# Side-chain changes in a minibinder against a Halobacillus STAS/SEC14 domain-containing protein

Target, the Halobacillus STAS/SEC14 domain-containing protein (possibly a single domain of it): MFTFLSSRDASTIVIDIREKLTGHDARMLDDYIQGYFDDDQNFKVLAFVPELNGSTLEGFWEGTKVNLKRWRQFSKFAVVTERALIELGTQAADYLPGLKAQDYKPNQLEEAWNWLIED

Starting minibinder: MSEEEKLSLADRVRQYQEAFLFLLSVVVHKLLYSLYNKLDSDEEKEKLQERFIKAWDKIMKIVSKIFKKIEKAAEEEDKQ

Co-folded model of the target and the binder:
């Protein structure tokens, strides 16, 4: 379940992801991106994932579609969570050569923002 | 009210399904990236992405049906 949060930076989308990623969440993300960014604009993502129970099958299906559609637009992807998302961050970097992905622990939020703001 | 942490057959099936899906996604993204960078025009690149998204939908319709059946079978086995 996605919740969109306030951002310190106009080019950074901030989301909180709890329980499971659903197909509705993926569509909300795509709609949000389309509302704020042109198809040729890059953006950054800060994702809080305090509890992740994976995704529904539809969530994975629709989430991968958003990624296939917009992989060139994701420039930086910072994840605030525990161990499980380190592997996802590394895999994301491999898929999207223009993408940088980093994971952070909950007490490293300022480091995540400092990294997101870097050019 | 802590939940039982015992790893059921259904839970193990879901773990393997997630691993398979991530591997499939890796392959699809790497193939798209490879072909995308060989194209010169934005129109051709957009058409390639659309074809990949359509192919993904077809693949996931099949996978979804198979995975749903496997999950149900695992859940029924866990009840025994």
């Amino acid at each position: 379940m996605f919740t969109f949060l306030s951002s310190r930076d106009a080019s950074t989308i901030v989301i909180d992801i709890r329980e499971k990623l659903t197909g509705h969440d993926a569509r909300m993300l795509d709609d949000y991106i389309q509302g704020y960014f042109d198809d040729d604009q890059n953006f950054k993502v800060l994702a809080f994932v305090p509890e992740l129970n994976g995704s529904t099958l539809e969530g994975f299906w629709e989430g991968t579609k958003v990624n296939l559609k917009r992989w060139r637009q994701f420039s930086k992807f910072a994840v605030v969570t525990e161990r499980a998302l380190i592997e996802l961050g590394t895999q994301a970097a491999d898929y999207l050569p223009g993408l940088k992905a980093q994971d952070y622990k909950p007490n490293q939020l300022e480091e995540a923002w400092n990294w997101l703001i870097e050019d | 009210m802590s939940e039982e942490e015992k790893l059921s057959l259904a839970d193990r099936v879901r773990q393997y399904q997630e691993a398979f899906l991530f591997l499939l996604s890796v392959v699809v993204h790497k193939l798209l990236y490879s072909l995308y960078n060989k194209l010169d025009s934005d129109e051709e690149k957009e058409k390639l992405q659309e074809r990949f998204i359509k192919a993904w939908d077809k693949i996931m319709k099949i996978v979804s049906k198979i995975f749903k059946k496997i999950e149900k079978a695992a859940e029924e086995e866990d009840k025994q």

All structures and changes in binding described here were computed, not measured.

## Round 1. Y36F/F52V

Y36F/F52V left predicted affinity essentially unchanged and was not kept. On the binder's first helix, Phe36 still lay against target Trp71 and Arg72 but lacked the tyrosine's hydrogen bond to Arg72. On the second helix, Val52 met target Leu68, which Phe52 had only grazed. The hydrogen bond was perhaps dispensable, or its loss was offset.

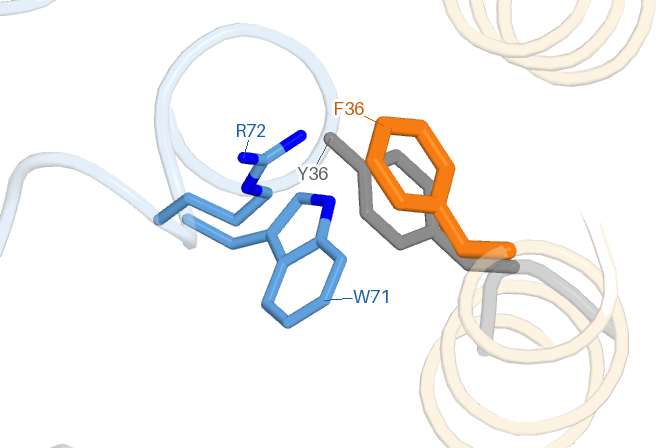
Y36F beside target Trp71 and Arg72, with the old side chain gray, the new one orange and target residues blue. The close-ups each come from a single predicted structure, whose polar contacts are dashed; the text goes by what most predictions agree on, which may be fewer bonds.

## Round 2. K61L/F67K

With K61L/F67K, predicted affinity decreased sharply, and no reliable complex emerged. In the second helix of the current lead, still the starting design, Lys61 rested on target Trp61 and Phe67 brushed target Leu57. A charge beside that leucine may have been unfavorable, although the two mutations could not be separated.

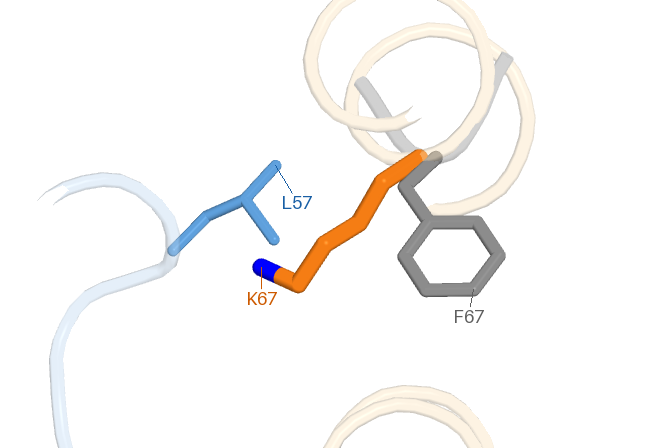
F67K near target Leu57, with the variant laid onto the earlier pose.

## Round 3. E18S/F22L/H29L

E18S/F22L/H29L caused a large decrease in predicted affinity and left the binding mode uncertain. Binder Glu18 and Phe22 had made only marginal contacts, whereas His29 lay against target Asn67 and Leu68 and hydrogen-bonded to the asparagine. Leucine cannot supply that bond, which offered one possible explanation.

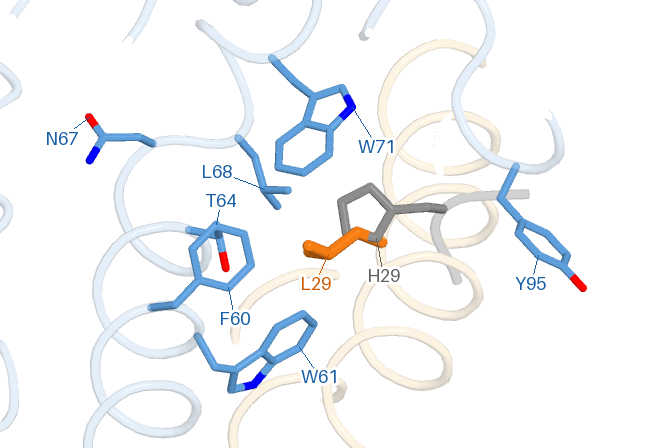
H29L among target Thr64, Asn67, Leu68 and Trp71.

## Round 4. K6G/E18N

K6G/E18N increased predicted affinity and became the current lead. Binder position 6, in a loop, had no stable target contact before or after. On the first helix, Glu18 had skimmed target Gly54 and Ser55, while the neutral Asn18 found no consistent partner. The contacts did not explain the gain.

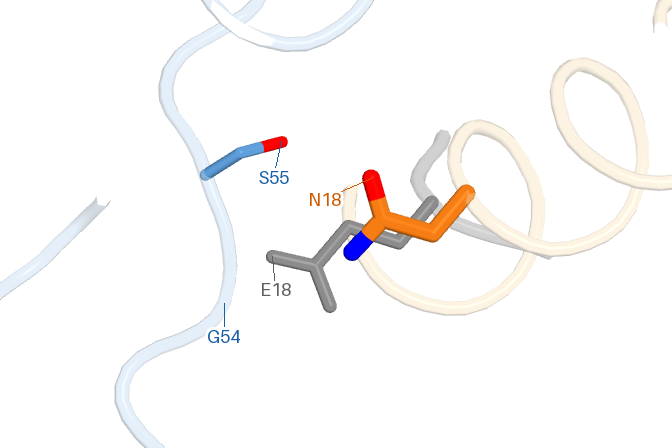
E18N near target Gly54 and Ser55.

## Round 5. H29R/K30Y/D57E

Predicted affinity decreased steeply with H29R/K30Y/D57E, which could not be placed confidently on the target. Binder His29 had hydrogen-bonded to target Asn67, and Lys30 had leaned on target Tyr95. Binder Asp57 had formed a hydrogen bond with target Trp61 and a salt bridge with target Lys65. Arginine and glutamate reach further than the residues they replaced, so they may have overshot these partners.

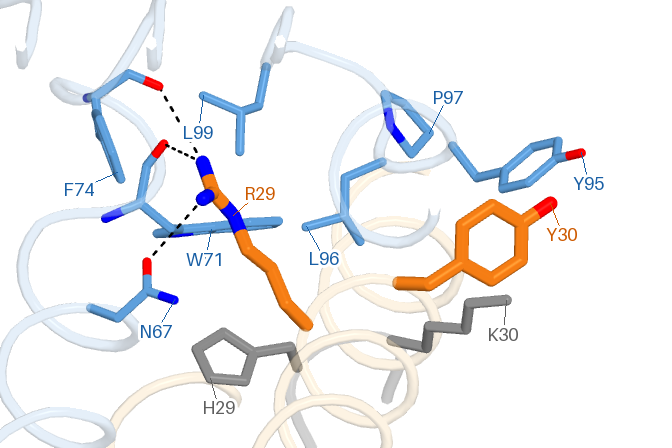
H29R/K30Y with target Asn67, Trp71, Tyr95 and Leu96.

## Round 6. K30R/K68R

K30R/K68R made no appreciable difference to predicted affinity, and the current lead stood. Binder Arg30 retained the contact with target Tyr95 and added a hydrogen bond to its backbone. Binder Arg68 preserved the lysine's salt bridge to target Glu58. Both mutations conserved charge, and the extra bond brought no evident benefit.

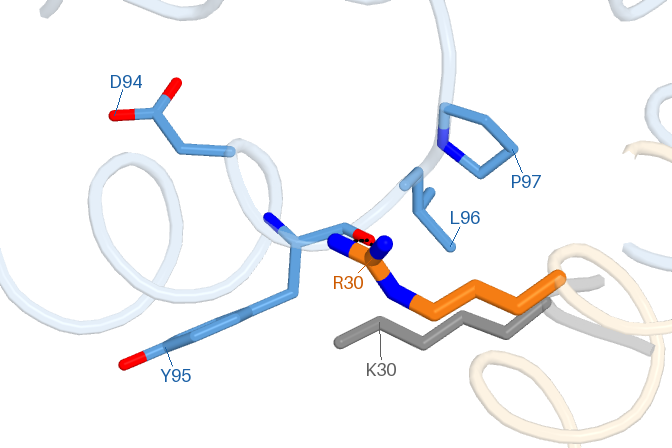
K30R beside target Asp94, Tyr95, Leu96 and Pro97.

## Round 7. L21A/Y36H/I53V

L21A/Y36H/I53V decreased predicted affinity and was discarded. Binder Ala21 still touched target Phe60, while His36 kept target Trp71 but lost Arg72. Binder Val53 added target Leu68 to its contacts with Lys65 and Lys69. Smaller side chains probably buried less nonpolar surface, and binder Asp57 also came close to the like-charged target Glu62.

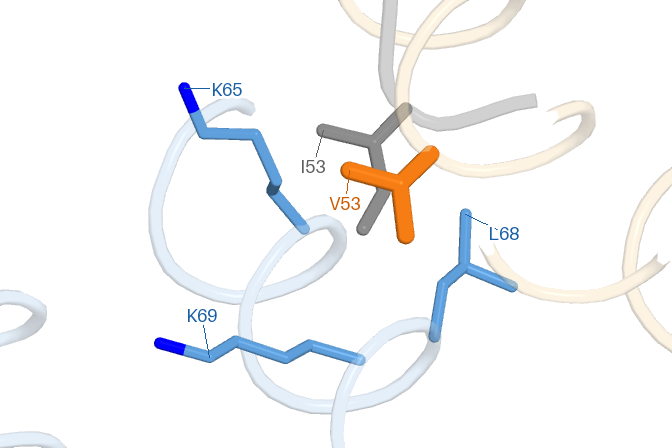
I53V against target Lys65, Leu68 and Lys69.

## Round 8. L32Q/Q49F/M60K/S64A

For L32Q/Q49F/M60K/S64A, predicted affinity decreased greatly, with no dependable binding geometry. Binder Leu32 and Met60 had covered target Trp71 and Trp61, respectively, and polar replacements plausibly suited those rings poorly. Phe49 could not reproduce the hydrogen bonds from binder Gln49 to the backbone of target Leu68 and Lys69. Binder Ser64 had been peripheral.

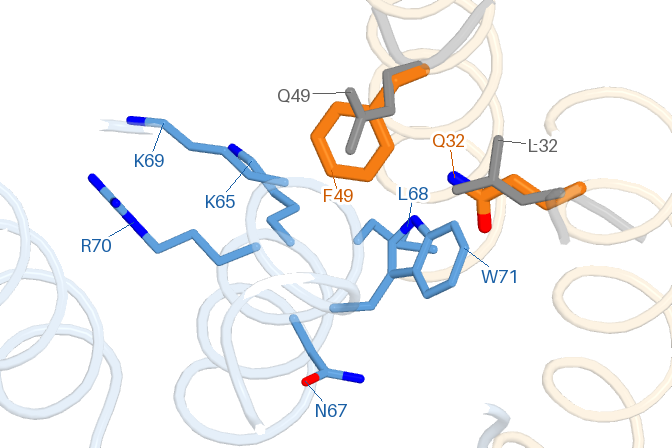
Q49F/L32Q near target Leu68, Lys69 and Trp71, with the variant laid onto the earlier pose.

## Round 9. Q49R/W56N/D57F/K68R

Q49R/W56N/D57F/K68R brought a steep decrease in predicted affinity and an unresolved pose. Binder Trp56 had spanned target Phe60, Thr64, Lys65 and Leu68 while hydrogen-bonding to the Trp61 backbone, a surface too broad for asparagine. Binder Phe57 could not form a salt bridge with target Lys65, and the backbone-binding Gln49 was also gone. K68R, tolerated in round 6, seemed the least likely cause.

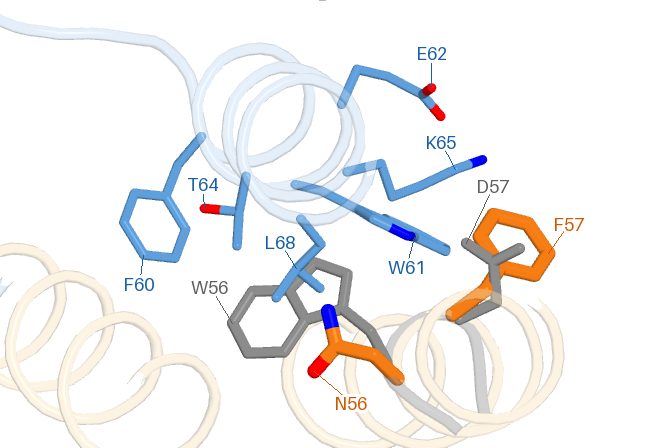
W56N/D57F near target Phe60, Trp61 and Lys65, with the variant laid onto the earlier pose.

## Round 10. I53W/S64F

Predicted affinity decreased substantially after I53W/S64F, and no convincing complex was modelled. Binder Ile53 had fitted against target Lys65 and Lys69, while Ser64 lay at the edge of target Leu57 and Trp61. Two bulky rings on the second helix may have prevented it from seating.

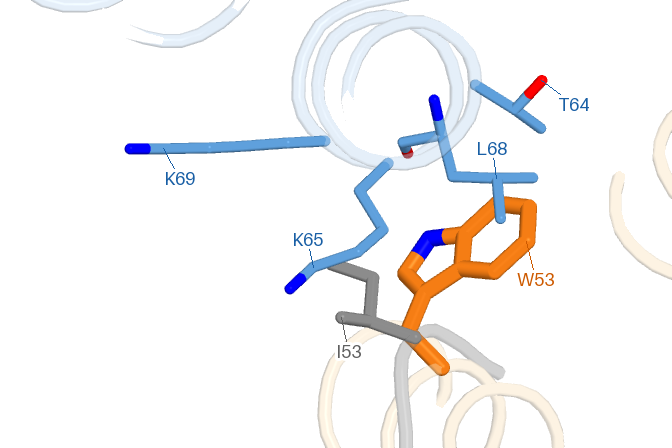
I53W near target Lys65, Leu68 and Lys69, with the variant laid onto the earlier pose.

## Round 11. Y36I/S64A

Y36I/S64A held predicted affinity about level and was not retained. Binder Ile36 kept target Trp71 but released Arg72, and Ala64 settled against target Leu57. The binder shifted, gaining a hydrogen bond from Asn18 to target Thr56 while losing several other first-helix contacts. Position 36 thus appeared to need neither a ring nor contact with the arginine.

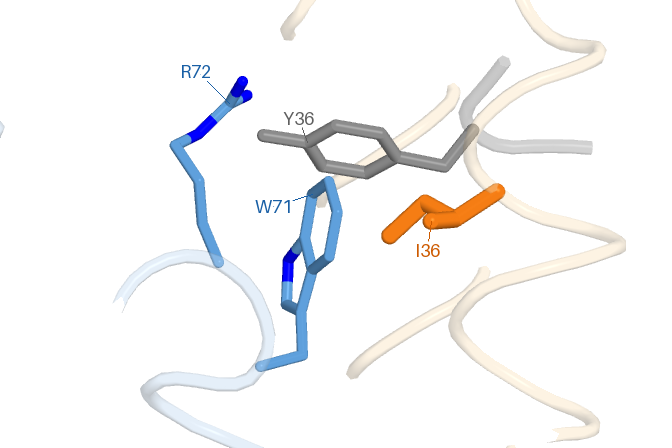
Y36I beside target Trp71 and Arg72.

## Round 12. Y36H/W56F

A large decrease in predicted affinity followed Y36H/W56F, for which no pose could be trusted. Binder Phe56 offered less surface than tryptophan and lacked the ring NH needed to bond to the target Trp61 backbone. This loss was a plausible cause, but binder His36, facing target Trp71 and also present in round 7, may have contributed.

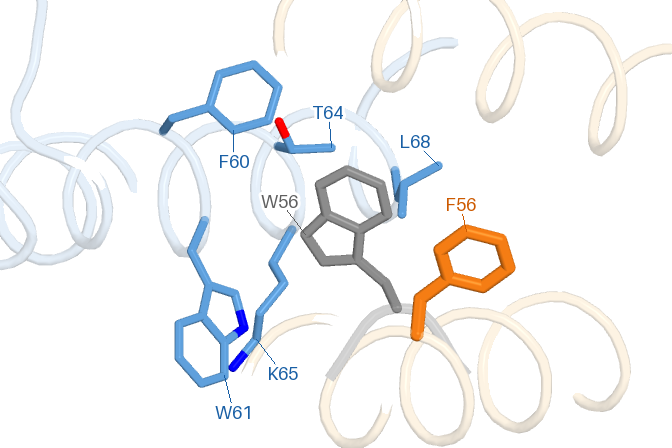
W56F near target Phe60, Trp61, Thr64 and Lys65, with the variant laid onto the earlier pose.

## Round 13. K30A/L32F/S34E/Y36M

K30A/L32F/S34E/Y36M increased predicted affinity and replaced the current lead. Binder Phe32 reached both target Leu68 and Trp71, whereas leucine had met only the tryptophan, and Met36 kept Trp71 but not Arg72. Binder position 30 exchanged target Tyr95 for Leu96, which Glu34 also grazed. The pose shifted, letting binder Asn18 hydrogen-bond to the backbone of target Leu52 and Gly54, although Val28 and His29 loosened from target Leu68. Broader nonpolar coverage and the new loop bonds may both have helped, but no single mutation could be credited.

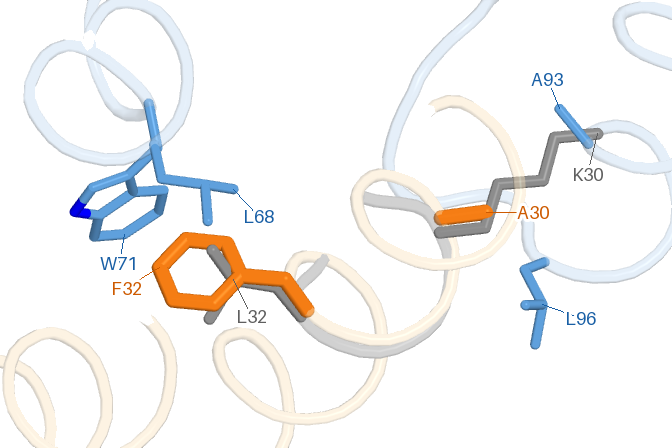
K30A/L32F with target Leu68, Trp71, Ala93 and Leu96, with the old binder laid onto the new pose.

## Round 14. L23G/H29Q

With L23G/H29Q, predicted affinity decreased markedly. Binder Gln29 stayed against target Thr64 and Leu99 but lacked the histidine's hydrogen bond to Asn67. Elsewhere, binder Asn18 lost target Thr56, and Leu21 lost target Phe60. Binder position 23 touched the target only lightly with either residue, but glycine favors helices poorly and may have destabilized this one.

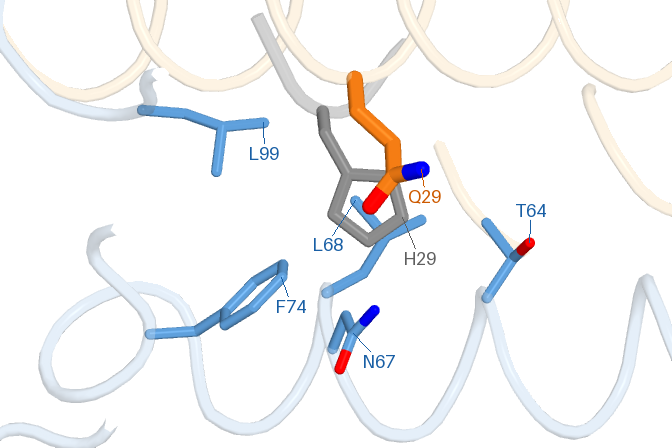
H29Q among target Thr64, Asn67, Leu68 and Leu99.

## Round 15. V26L/E34D

V26L/E34D had little effect on predicted affinity and was not adopted. Binder Val26 had nestled against target Gly89 and Ala93, whereas the longer leucine only skimmed Gly89, Thr90 and Leu99. Binder Asp34 lost a faint contact with target Leu96. A new bond from binder Asn18 to the target Thr56 backbone may have compensated.

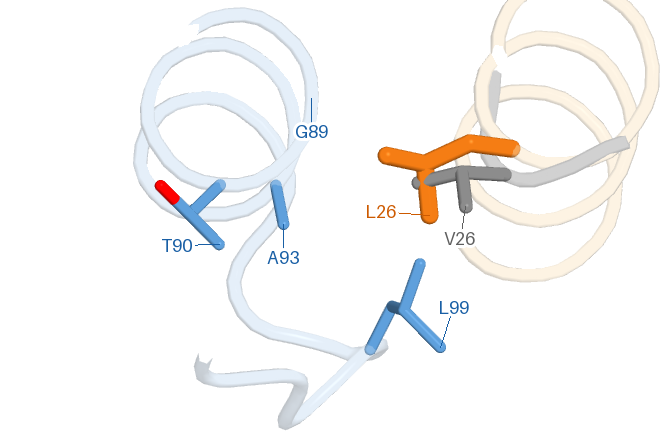
V26L near target Gly89, Thr90, Ala93 and Leu99.

## Round 16. L23K/H29F/F32V/Q49M

Predicted affinity decreased heavily with L23K/H29F/F32V/Q49M. Binder Val32 no longer reached target Leu68 or Trp71, and Phe29 and Met49 traded hydrogen bonds for nonpolar contacts. The binder moved, and its Asn18 lost the backbone bonds to target Leu52 and Gly54. A new salt bridge from binder Lys23 to target Asp103 apparently could not offset these losses.

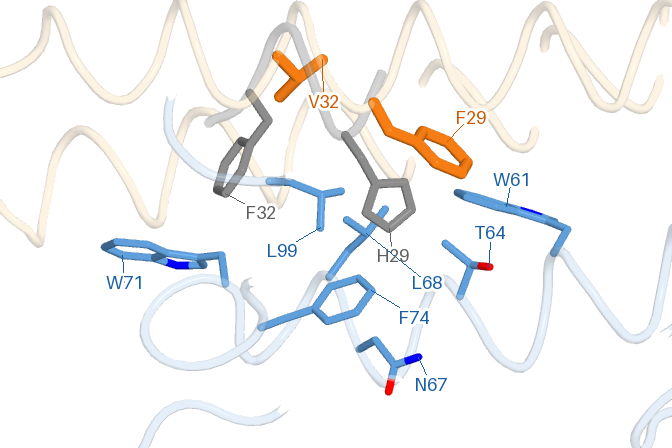
H29F/F32V near target Trp61, Thr64, Asn67, Leu68 and Trp71.

## Round 17. A19L/L21T/V27E

A19L/L21T/V27E decreased predicted affinity, leaving the current lead in place. Binder Leu19 engaged target Leu85 less closely than alanine had, and Glu27 lost the valine's slight contact with target Leu96. Binder Thr21 still met target Leu57 and Phe60, but a smaller, more polar residue probably suited them less well, consistent with the alanine in round 7.

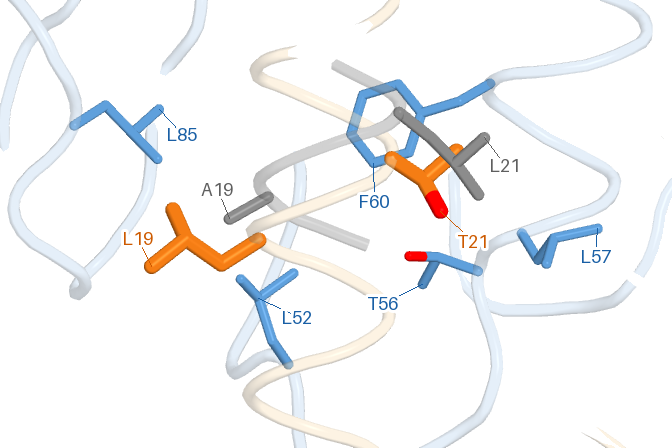
L21T/A19L with target Leu57, Phe60 and Leu85.

## Round 18. V28F/H29Q/Y33R

Predicted affinity increased with V28F/H29Q/Y33R, which became the current lead. Binder Arg33 kept the tyrosine's hydrogen bond to the target Trp71 backbone, exchanged the one to Phe74 for one to Pro97, and lay along Trp71, Leu96 and Pro97. Its long chain and terminal donors seemed suited to this mixed surface. Binder Phe28 only brushed target Leu68. Binder Gln29 now hydrogen-bonded to target Asn67, suggesting that the decrease in round 14 reflected Gly23 or the different context rather than glutamine itself.

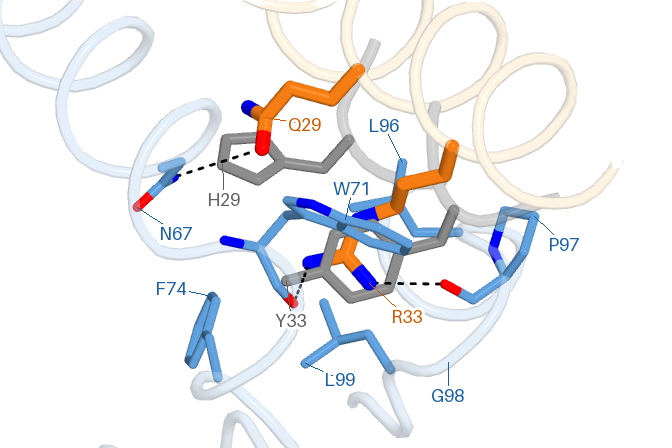
Y33R/H29Q with target Asn67, Trp71, Leu96 and Pro97.

## Round 19. Q15L/N18Y

Q15L/N18Y produced a large decrease in predicted affinity and was rejected. Binder Leu15 gave up a hydrogen bond to target Asn53 and met Arg83 and Leu85 instead. Binder Asn18 had bonded to the backbone of target Leu52, Gly54 and Thr56, and tyrosine replaced this network with nonpolar contacts and a bond to target Asp103. Small amides probably matched this loop better.

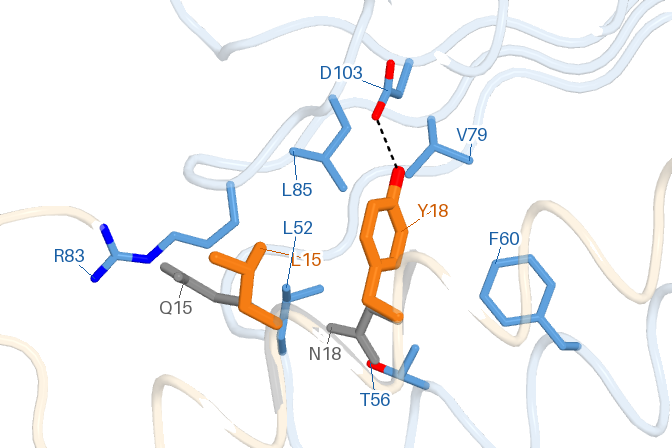
N18Y/Q15L near target Leu52, Thr56, Arg83 and Leu85, with the old binder laid onto the new pose.

## The final design and what the target favors

The best design came from round 18 and carried K6G/E18N/V28F/H29Q/K30A/L32F/Y33R/S34E/Y36M. Its interface was modelled with confidence, and its predicted affinity was far above that of the start.

Final sequence: MSEEEGLSLADRVRQYQNAFLFLLSVVFQALFRELMNKLDSDEEKEKLQERFIKAWDKIMKIVSKIFKKIEKAAEEEDKQ

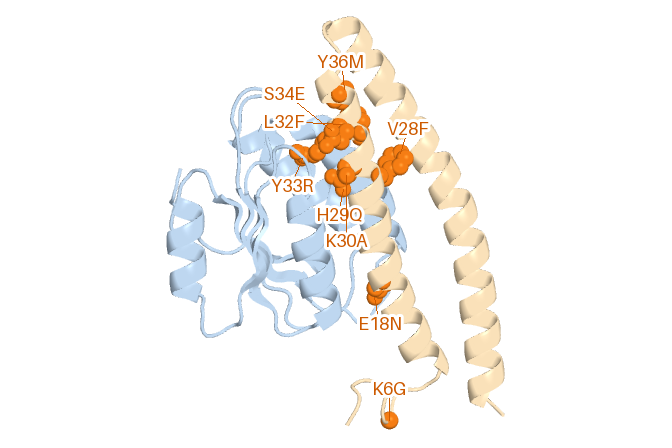
The final complex, with the target pale blue, the binder pale orange and side chains differing from the start as orange spheres.

On the binder's first helix, the predictions favored amides at positions 15 and 18 for the target loop from Leu52 to Thr56, and histidine or glutamine at 29 for target Asn67. They favored nonpolar Leu21 and Phe22 over target Phe60, and Phe32 across target Leu68 and Trp71. Binder Arg33 bridged target Trp71 and Pro97, while position 36 accepted several hydrophobic residues against Trp71.

On the second helix, the predictions favored the original residues: Gln49 for the target Leu68 backbone, a compact Ile53, and Trp56, Asp57 and Met60 around target Trp61 and Lys65.

Changes to avoid included shrinking binder positions 21, 32 or 56, adding rings at 18, 53 or 64, placing glycine at 23 or lysine near target Leu57 and Trp61 at 60 or 67, and replacing hydrogen-bonding side chains with nonpolar ones at 15, 29, 49 or 57. Because every round combined mutations, these preferences remained inferences from predicted binding.